Biochemist: How does a small helical protein grip a site made mostly of loops, where greasy and aromatic side chains lie among charged ones? The target is the ricin B-like lectin R40G3, from Petrosaviidae.

Target: MSFFGHHHHREDVPPPAYSPASHPVPYDGEFTRNPTVRIFTKAEENYSLTIRDGEVVLAPANPRDEYQHWYKDFRWGSKVKDEEGLPAFALINKVTGQTIKHSLGPTHPVRLVAFNPDYLDESILWTESHDTGEGFRCIRMVNNIRLNFDAFHGDKDHGGVHDGTTVVLWEWLKGKNQQWKITPY

Starting minibinder: QYTEEEEDQRFLQWSSKYLKLKKEGKIDDDELEDENGDSLREIGRKLLKKNKFDVQKAIEEYVASQ

Predicted starting complex, target first:
Amino acid sequence: MSFFGHHHHREDVPPPAYSPASHPVPYDGEFTRNPTVRIFTKAEENYSLTIRDGEVVLAPANPRDEYQHWYKDFRWGSKVKDEEGLPAFALINKVTGQTIKHSLGPTHPVRLVAFNPDYLDESILWTESHDTGEGFRCIRMVNNIRLNFDAFHGDKDHGGVHDGTTVVLWEWLKGKNQQWKITPY
Amino acid sequence: QYTEEEEDQRFLQWSSKYLKLKKEGKIDDDELEDENGDSLREIGRKLLKKNKFDVQKAIEEYVASQ
């Protein structure tokens, strides 16, 4: 039986028993030589998305910190598109093999789960909006593009992005802390 | 007066009211930032602080300023 993955389809097939942490499935849809990306916000471009203590946070950019390296994986992008027709992708951490999962709702931090290359899970899929200016875009839930990445309290009134700033979902309010780039690292 | 968490919830309420009005065509603001360099996020928060985090008063003031 095949699971929903980059070669799969079936809408109602239950996923296999989830076994994270104990036996993670190696990320092998991309070779170890594939380029990685950094993820950063217009609010503070010198900070890069990473994993710390099981959470997705922003930290001072350091290309030698492999936790700041991600794969932008489009294996399901031809099959899964958002309501604007844009192809979905997963963001997979180079070191941990975890992928960014939709939050529990607005203001709640995005989550991390082990990436399963054999199973299509829309809750780990995102799209990029059209350009909001200067090449920045919103990173949005594939199944609800009104909710996008928001660097929590990364606005000027809260003092901006700092080491440990979390990422939540929020509706588009034109904030610099909601405008992102995913670029080669 | 309010905790940071309560302020965040009130800001979420304000932003939800704003977005509803925008969807209904009652607000036409296409600019990312105002003349002071403030995005809607900063504008909404300033209005909330000015109105002691009374969401309805803050959204009414925003609408009146348009």

Structural biologist: It has to cover the greasy parts while giving nearby polar groups partners. Here the binder's first helix lies against the target's W170 and L173, a loop runs past the target's K174, and the second helix faces its D155 to H158. Mutations are always in the binder, and residues numbered above 66 are the target's. Every structure and change in binding here is computed, not measured.

Biochemist: What comes of D to E at position 30, S to A at 39 and R to Y at 45?

Structural biologist: Predicted affinity falls. Y45 still meets H158 but cannot replace arginine's salt bridge to D157, and A39 loses touch with K174. The binder also shifts, so the cause is hard to assign.

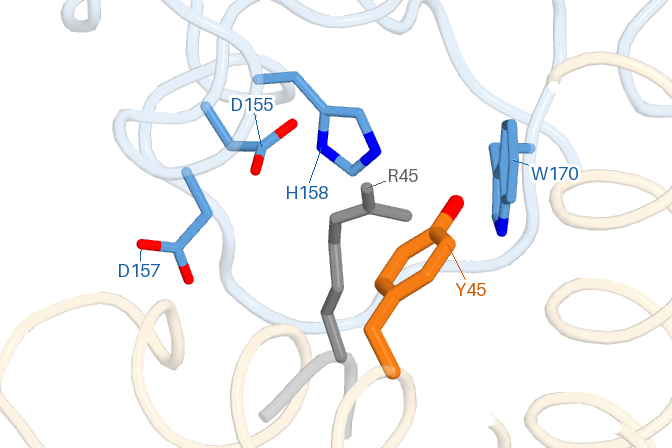
R to Y at position 45 near the target's D155, D157 and H158, with the old side chain gray, the new orange and target residues blue. Throughout, dashed lines are the polar contacts of just the one model drawn; the text counts only contacts that most of the models share.

Biochemist: And L to V at position 19, with E to R at 42?

Structural biologist: Predicted affinity is about level, so the starting design remains the current lead. V19 still rests on E171. R42 gains a salt bridge to D157, perhaps offset by the binder loop's lost bonds to K174.

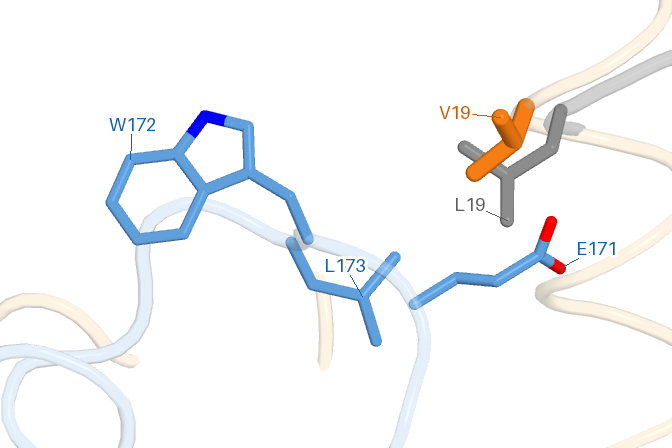
L to V at position 19, beside the target's E171, W172 and L173.

Biochemist: What about R to T at position 41 and R to Y at 45?

Structural biologist: That is a far poorer predicted binder, with no reliable placement on the target. The arginines paired with D150 and D157, and removing both charges may cost too much.

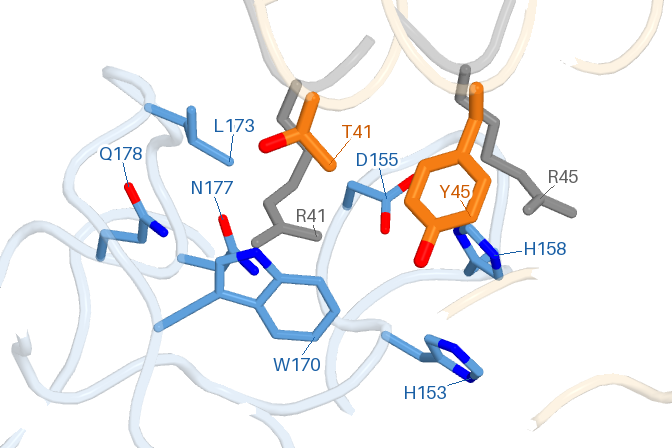
R to T at position 41 and R to Y at 45, near the target's D155, H158 and L173.

Biochemist: Suppose we take F to K at position 11 and E to A at 42?

Structural biologist: It is predicted to bind much worse, and its position is uncertain. F11 covered W170 and L173, a greasy surface that probably suits a charged lysine badly. E42 only grazed the target.

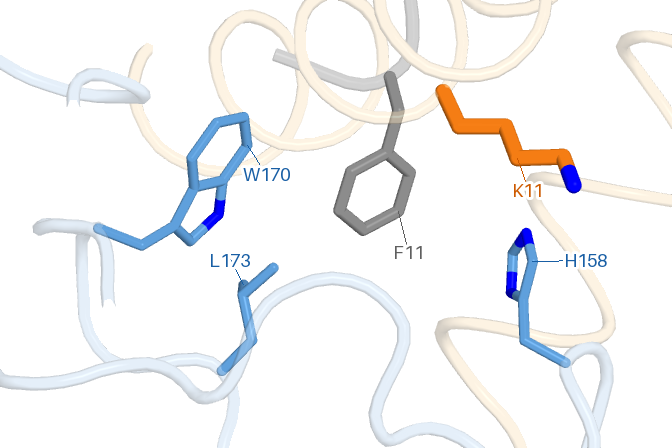
F to K at position 11, by the target's W170 and L173.

Biochemist: How about L to D at position 12, E to S at 31 and S to Q at 39?

Structural biologist: Predicted affinity falls steeply, and no convincing complex emerges. L12 lay against P106, T107 and W170, where burying a carboxylate should be costly, though both loop mutations also alter residues touching K174.

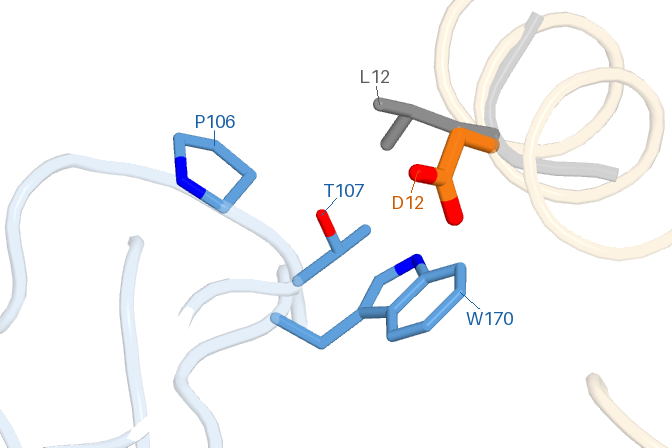
L to D at position 12, laid onto the earlier pose by the target's P106, T107 and W170.

Biochemist: Then W to F at position 14, with R to Q at 41?

Structural biologist: This comes out ahead in the prediction and becomes the current lead. Q41 gives up the salt bridge to D150 but keeps the backbone hydrogen bond to L173, fits against G175 and hydrogen-bonds to N177. The binder's R45 switches from D157 to D155. Neither residue at 14 makes steady contact, so I suspect the glutamine, though it isn't isolated.

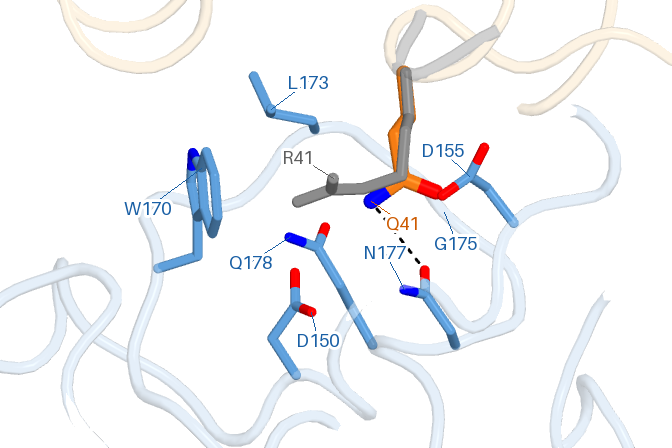
R to Q at position 41, among the target's D150, L173, G175 and N177.

Biochemist: What do L to M at position 12 and G to E at 37 do?

Structural biologist: Predicted affinity is far lower, with no dependable pose. Methionine is greasy like the leucine that touched P106 and W170, and G37 only brushed K156, so the old contacts explain little. The loop may need glycine's flexibility.

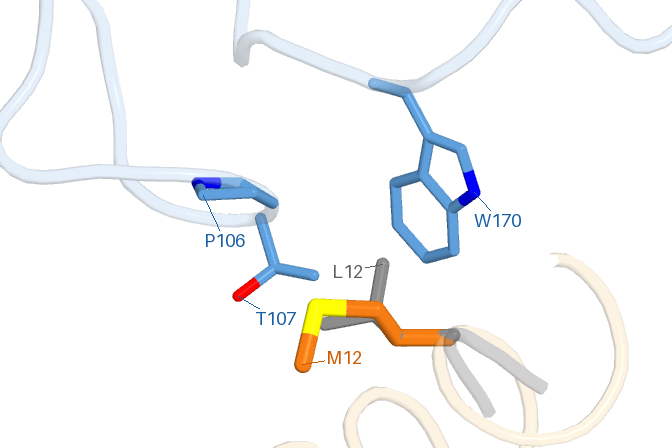
L to M at position 12, near the target's P106, T107 and W170.

Biochemist: And D to W at position 29, with S to Q at 39?

Structural biologist: The pair comes out far behind in the prediction, without a settled position. D29 held K174 by a salt bridge and a backbone hydrogen bond, and S39 sat against it. Bulkier, uncharged replacements plausibly disrupt that cradle.

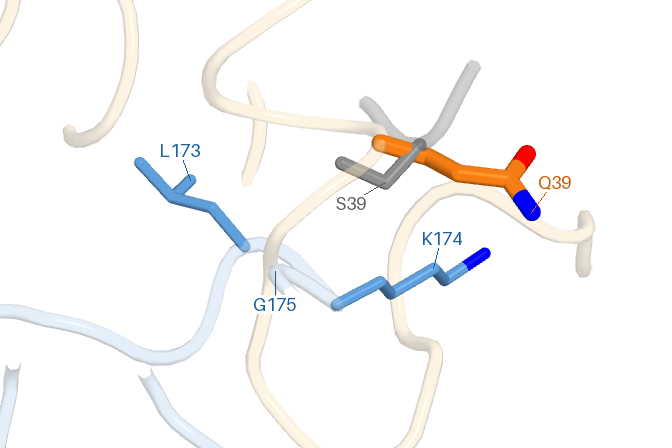
S to Q at position 39, laid onto the earlier pose beside the target's K174.

Biochemist: What of L to W at position 12 and L to N at 19?

Structural biologist: Predicted affinity rises, making this the current lead. W12 keeps leucine's contacts with P106 and W170 and extends to T107, L147 and E171. Where L19 merely leaned on E171, the amide of N19 hydrogen-bonds to it and to the W172 backbone. Either mutation could be responsible.

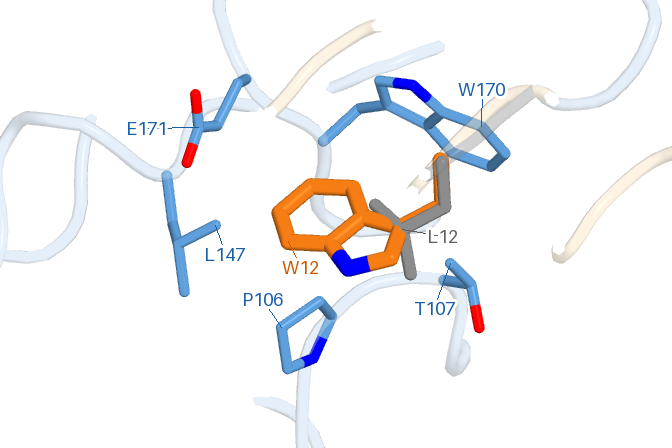
L to W at position 12, among the target's P106, T107, L147, W170 and E171.

Biochemist: How does the round with W to L at position 12 and R to Y at 45 go?

Structural biologist: It is predicted to bind far worse. L12 retreats to P106 and W170, while Y45 keeps H158 but loses the salt bridge to D155. Every variant with this tyrosine has fared badly, though always alongside other mutations.

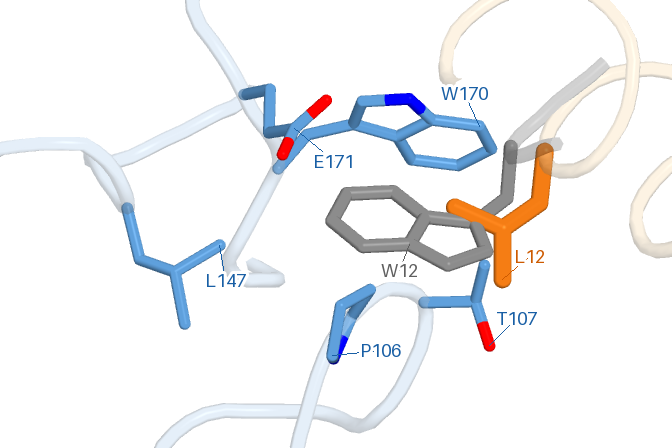
W to L at position 12, facing the target's P106, L147 and W170.

Biochemist: And F to L at position 11, with S to T at 16?

Structural biologist: There is little change in predicted affinity, and the current lead stays. L11 covers W170 and L173 as phenylalanine did, suggesting the ring is dispensable. T16, like serine, just skims E171.

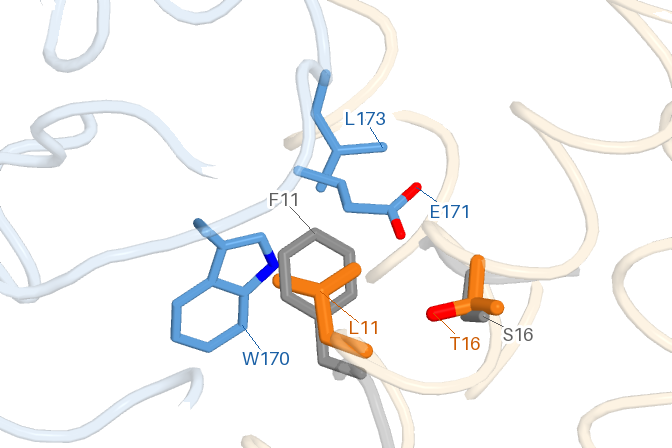
F to L at position 11 and S to T at 16, by the target's W170, E171 and L173.

Biochemist: What follows from D to E at position 8, E to S at 31 and E to W at 33?

Structural biologist: Predicted affinity falls sharply. The longer E8 still hydrogen-bonds to H153 but no longer nestles against it. S31 keeps the backbone bond to K174, and W33 gains contact with the target's K42 and K176. The binder's W12 loses L147 and E171, so the first helix may sit less well.

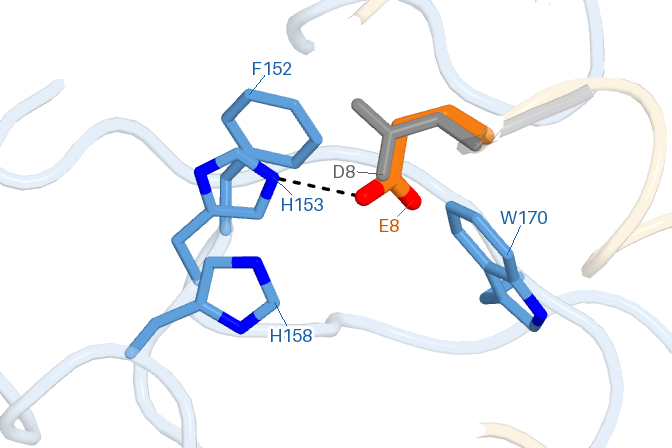
D to E at position 8, near the target's F152 and H153.

Biochemist: Take F to M at position 11, E to K at 33 and S to N at 39.

Structural biologist: That gives a much poorer predicted binder, with no trustworthy pose. F11 covered W170 and L173, and S39 touched K174. K33 might be repelled by the nearby K176, but the three effects can't be separated.

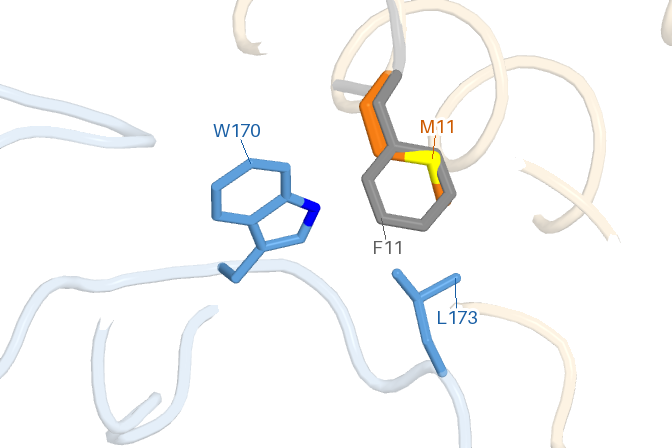
F to M at position 11, beside the target's W170 and L173.

Biochemist: What about W to Y at position 12, S to D at 15 and L to M at 40?

Structural biologist: Predicted affinity is much lower, and the placement is unresolved. All three alter contacts with W170 or L173. S15 hydrogen-bonded to the first and touched the second, so a charge there may be especially unwelcome.

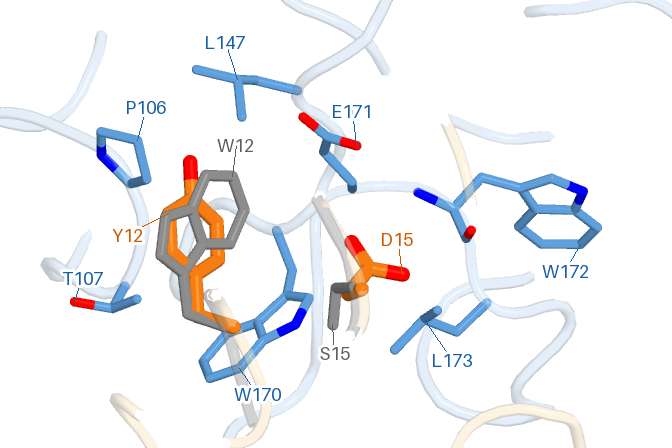
W to Y at position 12 and S to D at 15, laid onto the earlier pose near the target's W170 and L173.

Biochemist: And N to L at position 19, with K to Q at 50?

Structural biologist: This comes out far behind in the prediction. Leucine touches E171 but cannot make asparagine's hydrogen bonds to it or to the W172 backbone. Position 50 has no steady contact either way, which points to those bonds as the likely loss.

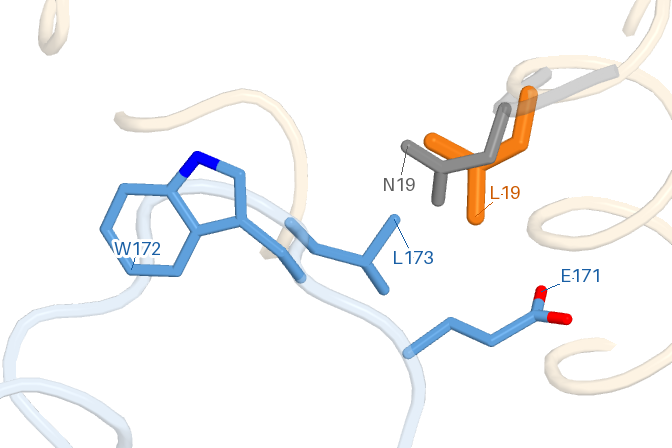
N to L at position 19, by the target's E171 and W172.

Biochemist: What happens with Q to E at position 9, F to L at 11 and W to A at 12?

Structural biologist: It is a better predicted binder and becomes the current lead. E9 loses the hydrogen bond to T107, L11 keeps W170 and L173, and A12 touches only W170. The binder's D8 now reaches W170, F14 meets L173 and E4 hydrogen-bonds to H158, although N19 lets go of E171. Perhaps the smaller side chains let the helix settle differently, but no single mutation can take the credit.

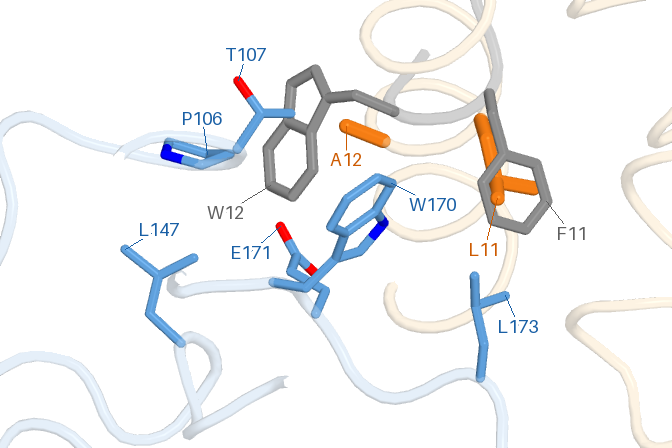
W to A at position 12 and F to L at 11, facing the target's W170 and L173.

Biochemist: And F to R at position 14, with E to F at 31?

Structural biologist: Predicted affinity falls a long way, leaving no credible pose. Arginine puts a charge where F14 met the greasy L173, and phenylalanine might disturb the loop where E31 made a backbone bond to K174.

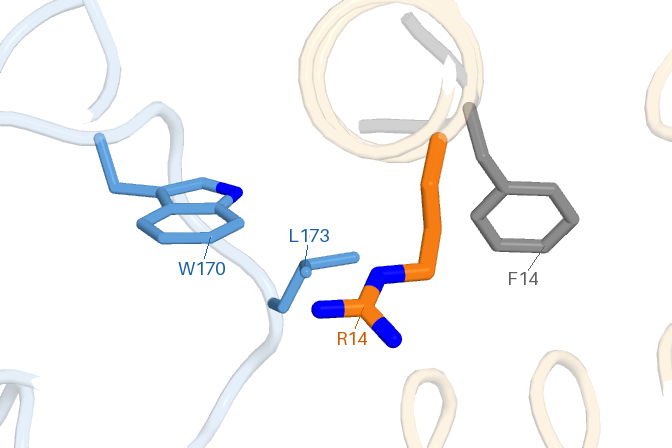
F to R at position 14, laid onto the earlier pose near the target's W170 and L173.

Biochemist: Which design is best overall?

Structural biologist: The current lead, which carries E9, L11, A12, F14, N19 and Q41. Its modelled interface is confident, and it is predicted to bind far better than the start.

Final design: QYTEEEEDERLAQFSSKYNKLKKEGKIDDDELEDENGDSLQEIGRKLLKKNKFDVQKAIEEYVASQ

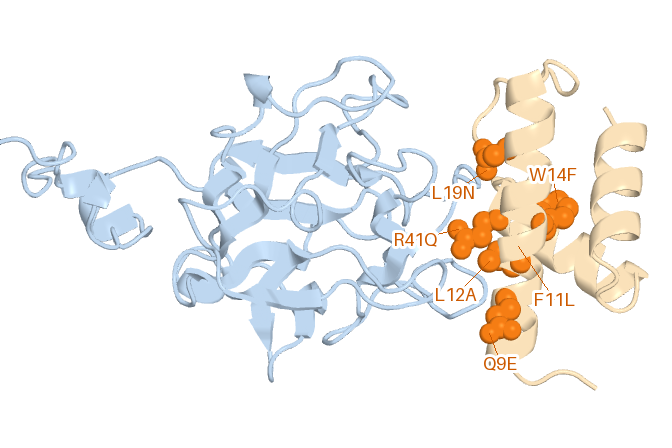
The final complex, with the target pale blue, the binder pale orange and side chains that differ from the start as orange spheres.

Biochemist: So what does this target want from a binder?

Structural biologist: The predictions favor nonpolar cover for W170 and L173 from binder positions 11, 12, 14 and 40. Size at 12 follows no simple rule, since both tryptophan and alanine appear in improved designs. Around that core they favor polar partners: D8 at H153, N19 at the W172 backbone, Q41 at N177 and R45 at D155, with D29 and a small S39 holding K174. They disfavor variants that put charge at 11, 12, 14 or 15, tyrosine at 45 or larger residues at 37 or 39, although each of those comes with other mutations.